Biochemist: How does our starting nanobody sit on its target, a thioredoxin domain-containing protein from Roseibacillus persicicus?

Target: MGMKAILTTIALFLTATFAFAEKEGWTTDLEAAFTKAEKEKKSVLVEFTGSDWCPPCKMMAKNVFTKKEFIEKAGEDFILVELDFPNGDKELKKKNEPYAEKYKIEGFPTVILFDSKGKEYERFFASAHPTVEKFLSHIQSAKK

Nanobody: EVQLVESGGGLVQAGGSLRLSCVASGITSSNAPMAWYRQPPGNERDWVATIQAGEPYYADSVKGRFTVSRDNAKNTLYLQMNSLEPEDTATYYCWDFWSDIWGQGTLVTVSS

Backbone model:
Amino acid sequence: MGMKAILTTIALFLTATFAFAEKEGWTTDLEAAFTKAEKEKKSVLVEFTGSDWCPPCKMMAKNVFTKKEFIEKAGEDFILVELDFPNGDKELKKKNEPYAEKYKIEGFPTVILFDSKGKEYERFFASAHPTVEKFLSHIQSAKK
Amino acid sequence: EVQLVESGGGLVQAGGSLRLSCVASGITSSNAPMAWYRQPPGNERDWVATIQAGEPYYADSVKGRFTVSRDNAKNTLYLQMNSLEPEDTATYYCWDFWSDIWGQGTLVTVSS
């Protein structure tokens, strides 16, 4: 009785955990990403997004940022970070607002590229490059 | 303290036009995203249009018919609504991203 109840509860939590991993290949921890990028000598790609109110953000998520090809190819050179500003999750929005203020984000979706030492070298609206091919081409050509 | 006040709603026949205004008072960032949402009777609030850094974005249902614009000198957000349909009937709300403040709403009724 207790073993079945525990396994059922664990399976339910694992299902919720897999739902949270829907955006595989991305982290939400910018500070950890900078630390990892320095150790691995990778760049950092940070997307500032509005997942539940920003149509160009939703388009980029659907057509580029969740695609396996993008994640695999971009992940060779970049640690991928998502900073979300949802209208329906005020705690998450508040958590990320200091980063939007620090980097002076005025529109979405904004991507900023940082080198392995945390220095910004490129920023652009992600929706200017709306396919996997175009987006990869842009970030590879901008790479330092 | 930020306040947003919408105006310009009313009764209009299908095919008609209206222009909504949202006047902001209390300092907000002039470059921050601002948006229009609408709440049809008995339904949830839906996104309509956003303007950010001078770039407008639209819900598919209003694209080509509605135009969002911003006059920073007057701290006013506009929504020009053309070719109105009965499905556009709703209370329209102005929203400011940074303050997370909503206006009181202005009612638009489109009759057939």

Structural biologist: All structures and outcomes here are computed predictions, plausible but unmeasured. Numbering runs sequentially along each chain. The binder's N31 hydrogen-bonds to target E106, and its Q52 to the backbone of target F108. Its W47 and Y57 cover target P55 and P56, while P33 and F97 meet target W53 and F108. Its W98 rests against target E97 and A100, and D100 forms salt bridges with target K90 and K93.

Biochemist: Calling the running best the template, what does candidate A53M/F97Q do?

Structural biologist: It is predicted to diminish binding, and no reliable pose emerges. Binder A53 only grazed the target, whereas F97 lay against target W53, F85, K93 and F108. Polar glutamine may suit that aromatic patch poorly, though either edit could be responsible.

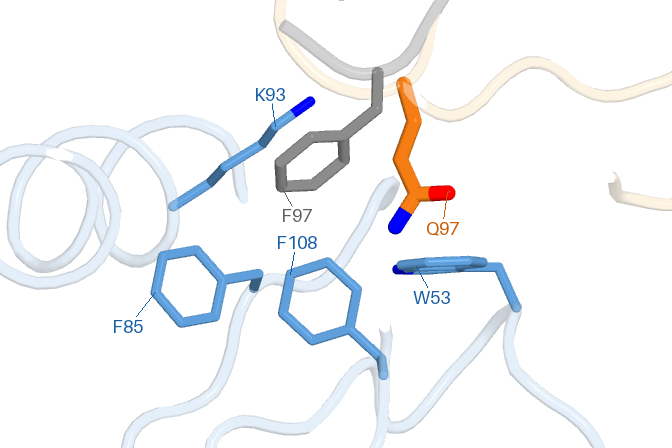
F97Q overlaid on the template's pose, with the old side chain gray, the new orange, and target W53, F85, K93 and F108 blue. These views use one predicted model apiece and draw its polar contacts as dashes; the text goes by what most predictions agree on, which may be fewer bonds.

Biochemist: And T50M/Y57W, in CDR2?

Structural biologist: This pair is predicted to boost binding greatly and becomes the template. Threonine hardly reached target W53; methionine packs against W53, P55 and P56. Tryptophan covers both prolines, where tyrosine covered only P56. Larger nonpolar side chains probably bury this ridge better. Elsewhere, binder S29 and W98 gain hydrogen bonds to target E106, the latter to its backbone, and W98 reaches target F85.

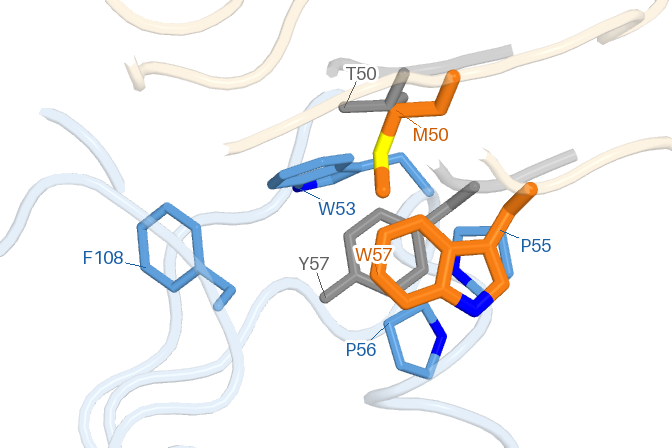
T50M/Y57W beside target W53, P55, P56 and F108.

Biochemist: What about Q52L/W98V?

Structural biologist: Binding is predicted to diminish sharply, with no dependable pose. Leucine cannot make glutamine's hydrogen bond to target F108, and valine lacks the indole that bonded to target E106 and touched F85, A100 and F108.

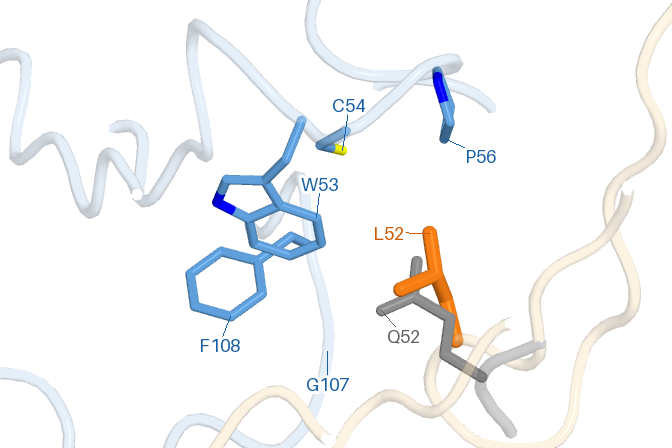
Q52L near target P56, G107 and F108.

Biochemist: And Q52A/W95L?

Structural biologist: That is also predicted to diminish binding greatly, leaving the placement uncertain. Binder Q52 lay against target G107 and F108, and W95 against target W53 and N87. Shrinking both may remove too much contact.

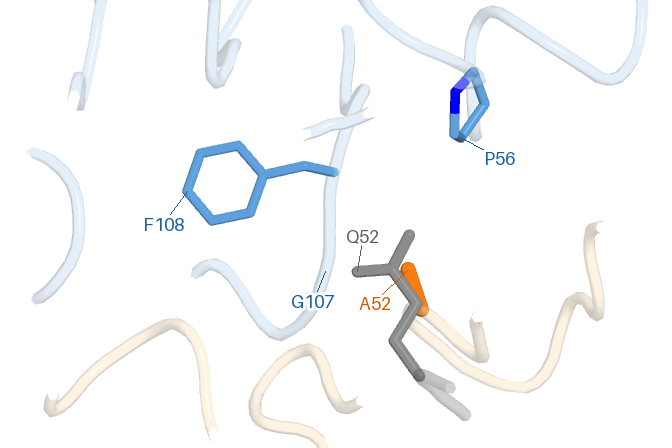
Q52A with target P56, G107 and F108.

Biochemist: How does A32G/Q52V fare?

Structural biologist: It is predicted to boost binding, and both edits carry forward. Valine gives up the hydrogen bond but nestles against target P56 and F108, plausibly a good nonpolar match. Glycine, like alanine, just brushes target E106, while binder W98 gains contact with target I105. Neither edit can take sole credit.

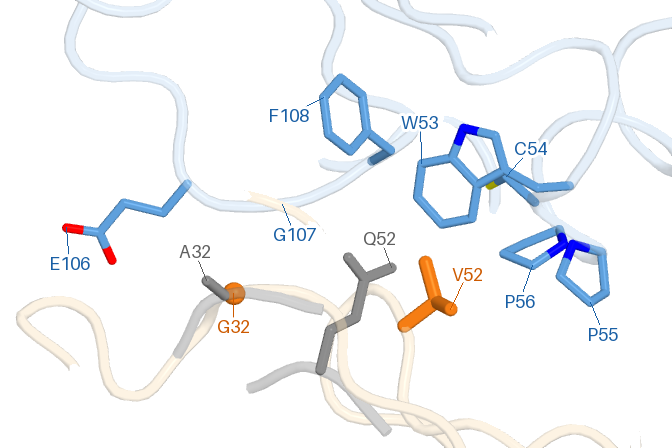
A32G/Q52V near target P56, E106 and F108.

Biochemist: What happens with S29P/F97Q?

Structural biologist: Predicted binding diminishes steeply. Proline touches target E106 but loses serine's hydrogen bond. Glutamine keeps contact with target W53 and the backbone bond to K93, yet loses the packing against F85, K93 and F108, suggesting the ring matters. Binder W98 also loses its hydrogen bond.

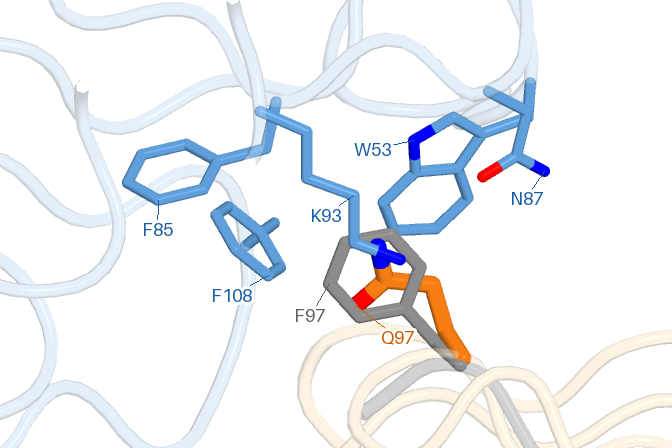
F97Q among target W53, F85, K93 and F108.

Biochemist: And T28I/V52T?

Structural biologist: This candidate is predicted to boost binding and becomes the template. Threonine, shaped like valine, stays against target P56 and restores the hydrogen bond to the F108 backbone. Combining compactness with a hydroxyl may explain the gain. Binder position 28 makes no lasting contact before or after, though it could still contribute.

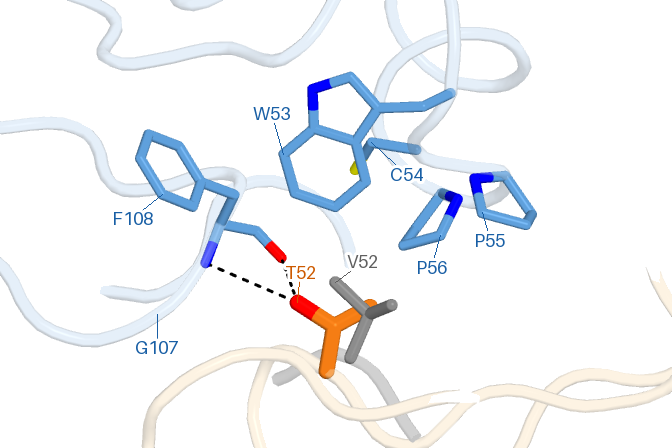
V52T beside target P56, G107 and F108.

Biochemist: What of S29I/A53V?

Structural biologist: It is predicted to diminish binding markedly. Isoleucine loses serine's now marginal touch on target E106, valine meets target F125 as alanine did, and binder W98 stops packing against E106. These modest changes don't fully explain the drop.

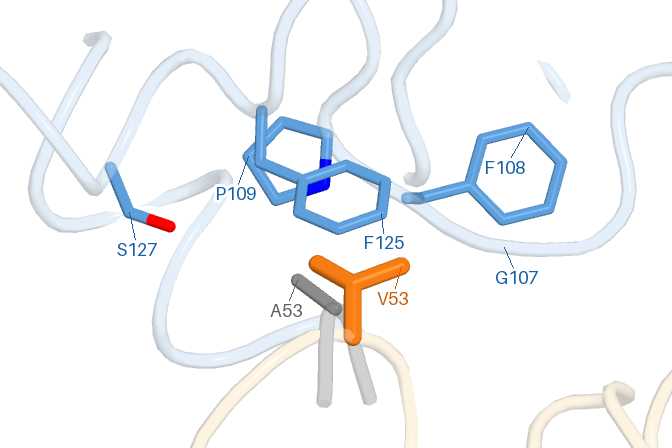
A53V near target F108, P109 and F125.

Biochemist: And T52A/A53Y?

Structural biologist: Binding is predicted to diminish greatly, without a trustworthy pose. Alanine removes the hydroxyl that bonded to target F108, and tyrosine may be too bulky beside target F125.

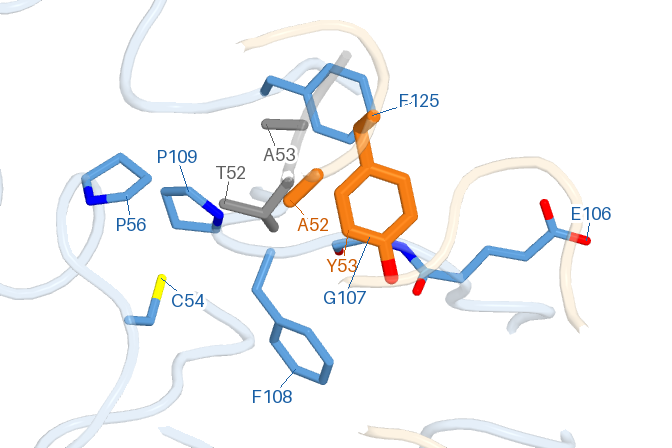
T52A/A53Y overlaid on the template's pose, with target P56, F108 and F125.

Biochemist: How about G32S/F97W?

Structural biologist: The pair is predicted to diminish binding sharply. Serine, like glycine, merely skims target E106. Tryptophan contacts target W53, F85 and F108 but loses phenylalanine's packing and backbone bond with K93. Binder W98 lets go of target F85 and E106, so the larger ring may displace its neighbour.

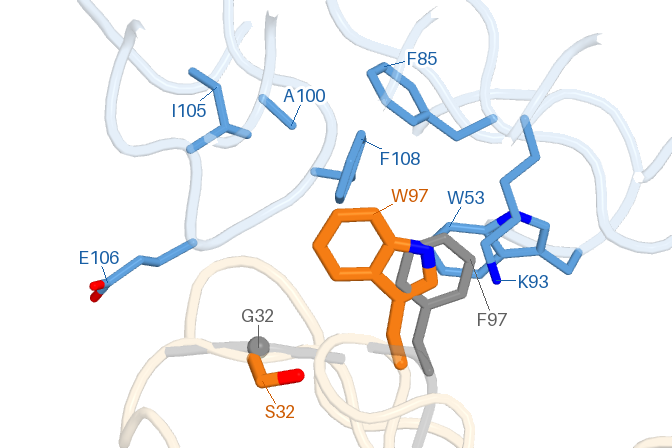
G32S/F97W with target W53, F85, K93, E106 and F108.

Biochemist: And N31S/G32L, in CDR1?

Structural biologist: Predicted binding diminishes greatly. Serine still touches target E106, without asparagine's hydrogen bond, and leucine only grazes target I105, E106 and F108. Binder W98 loses its hold on E106 and F108, perhaps through crowding.

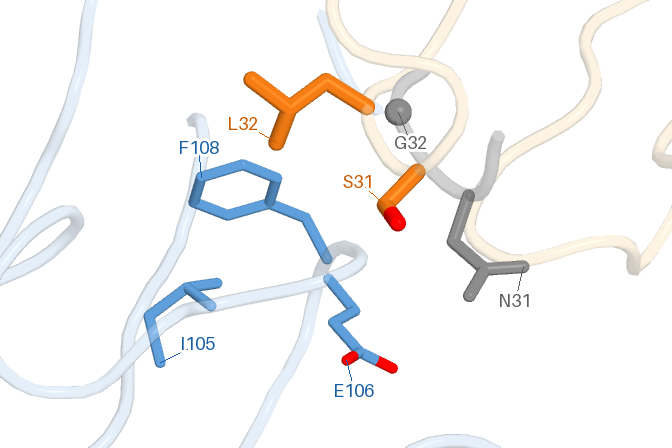
N31S/G32L beside target I105, E106 and F108.

Biochemist: What does F97I/D100F do in CDR3?

Structural biologist: It is predicted to diminish binding severely, and the pose is unresolved. The edits remove the ring lying against target W53 and F108 and the negative charge paired with target K90. Either loss could matter.

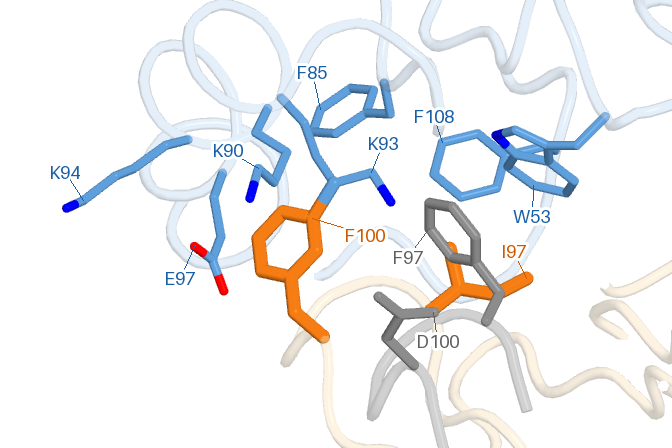
F97I/D100F near target W53, K90, K93 and F108.

Biochemist: And N31T/G32D?

Structural biologist: This is predicted to diminish binding greatly. The contacts don't explain it: threonine preserves asparagine's interactions with target E106 and adds a bond to its backbone, while aspartate scarcely touches it. Repulsion between the two acidic side chains is one possibility.

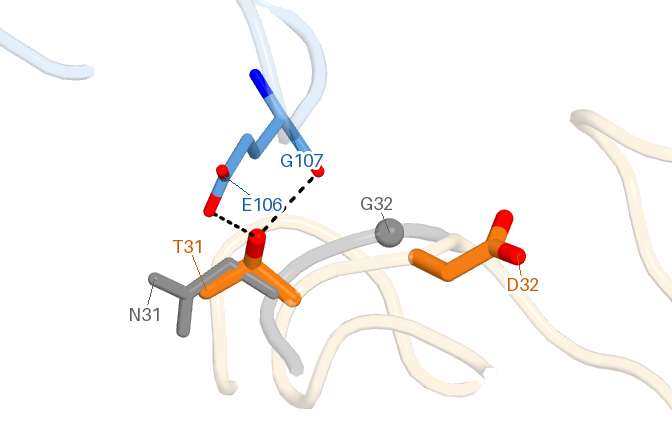
N31T/G32D beside target E106 and G107.

Biochemist: What about N31L/W98M?

Structural biologist: Binding is predicted to diminish steeply. Leucine cannot make asparagine's hydrogen bond to target E106. Methionine finds no stable contact where tryptophan spanned target F85, A100, E106 and F108, so a flexible chain seems a poor substitute for the broad ring.

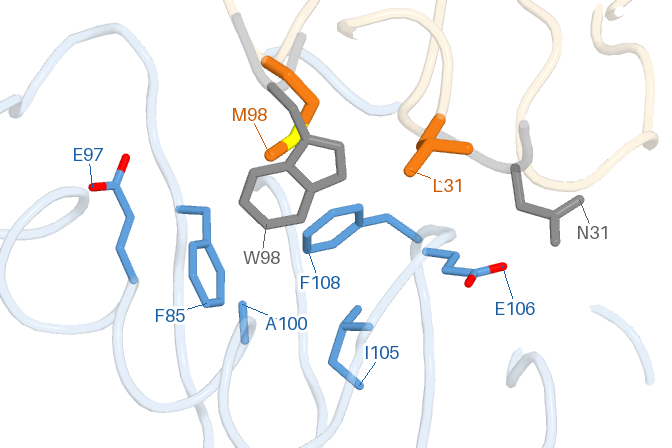
N31L/W98M with target F85, A100, E106 and F108.

Biochemist: And M50I/W95S?

Structural biologist: These edits are predicted to diminish binding greatly. Isoleucine hardly reaches target W53 and P55, which methionine covered, and serine loses tryptophan's contact with W53, probably leaving that ring more exposed. The salt bridge from binder D100 to target K90 also disappears.

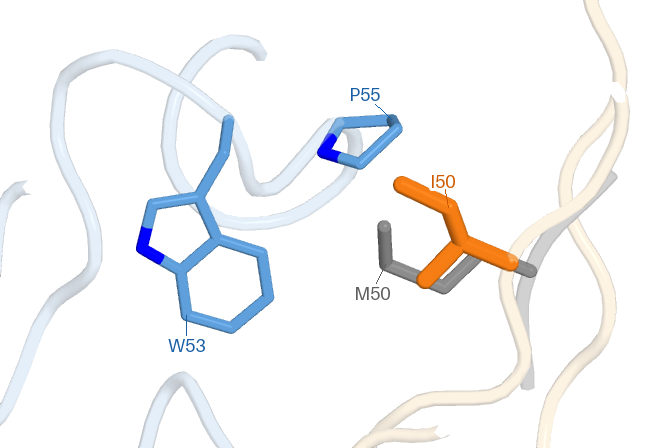
M50I beside target W53 and P55.

Biochemist: How does G32N/F97H fare?

Structural biologist: It is predicted to diminish binding sharply. Asparagine adds a backbone-to-backbone hydrogen bond with target E106, but binder W98 loses its bond and packing there. Histidine keeps target W53, F108 and the backbone bond to K93, yet no longer packs against that lysine. The new bond apparently cannot offset these losses.

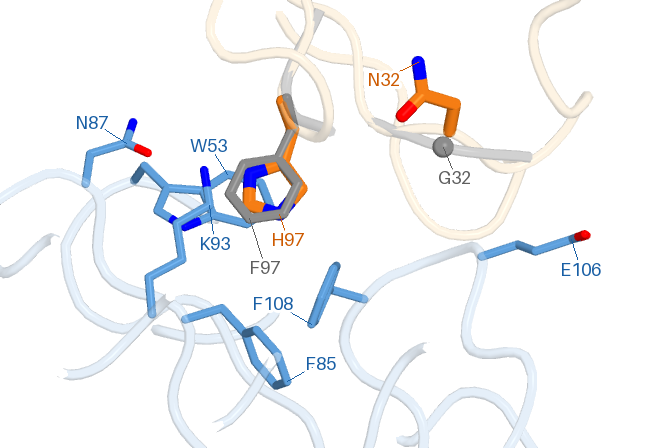
G32N/F97H near target W53, K93, E106 and F108.

Biochemist: Which design comes out best overall?

Structural biologist: The template carrying T28I/A32G/T50M/Q52T/Y57W. Together these edits are predicted to boost binding greatly over the start, with a confidently modelled interface.

Final design: EVQLVESGGGLVQAGGSLRLSCVASGIISSNGPMAWYRQPPGNERDWVAMITAGEPWYADSVKGRFTVSRDNAKNTLYLQMNSLEPEDTATYYCWDFWSDIWGQGTLVTVSS

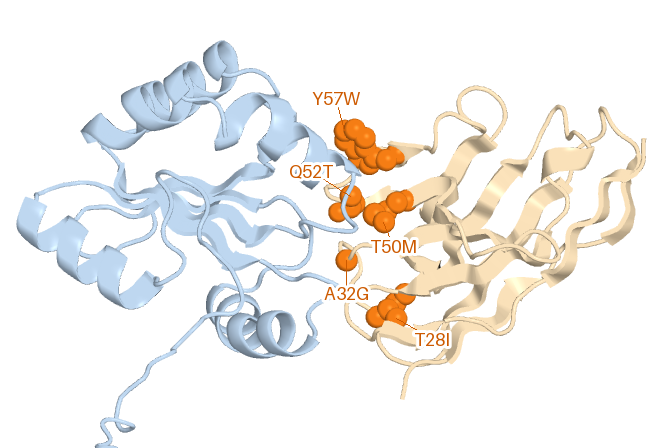
The final complex, with the target pale blue, the binder pale orange and the changed side chains as orange spheres.

Biochemist: So what does this target want from a binder?

Structural biologist: The predictions favor broad nonpolar cover over target W53, P55 and P56, supplied by binder P33, W47, M50, W57 and W95. In CDR3, they favor phenylalanine at 97 against target W53, K93 and F108, tryptophan at 98 reaching target F85 and E106, and an acidic residue at 100 facing target K90. Hydrogen bonds from binder N31 to target E106, and from compact T52 to the target F108 backbone, complete the interface.

They disfavor enlarging binder G32 or A53, cutting position 52 down to alanine, replacing the CDR3 aromatics, or loosening W98 from target E106. Because the edits come in pairs, each single-position preference remains an inference.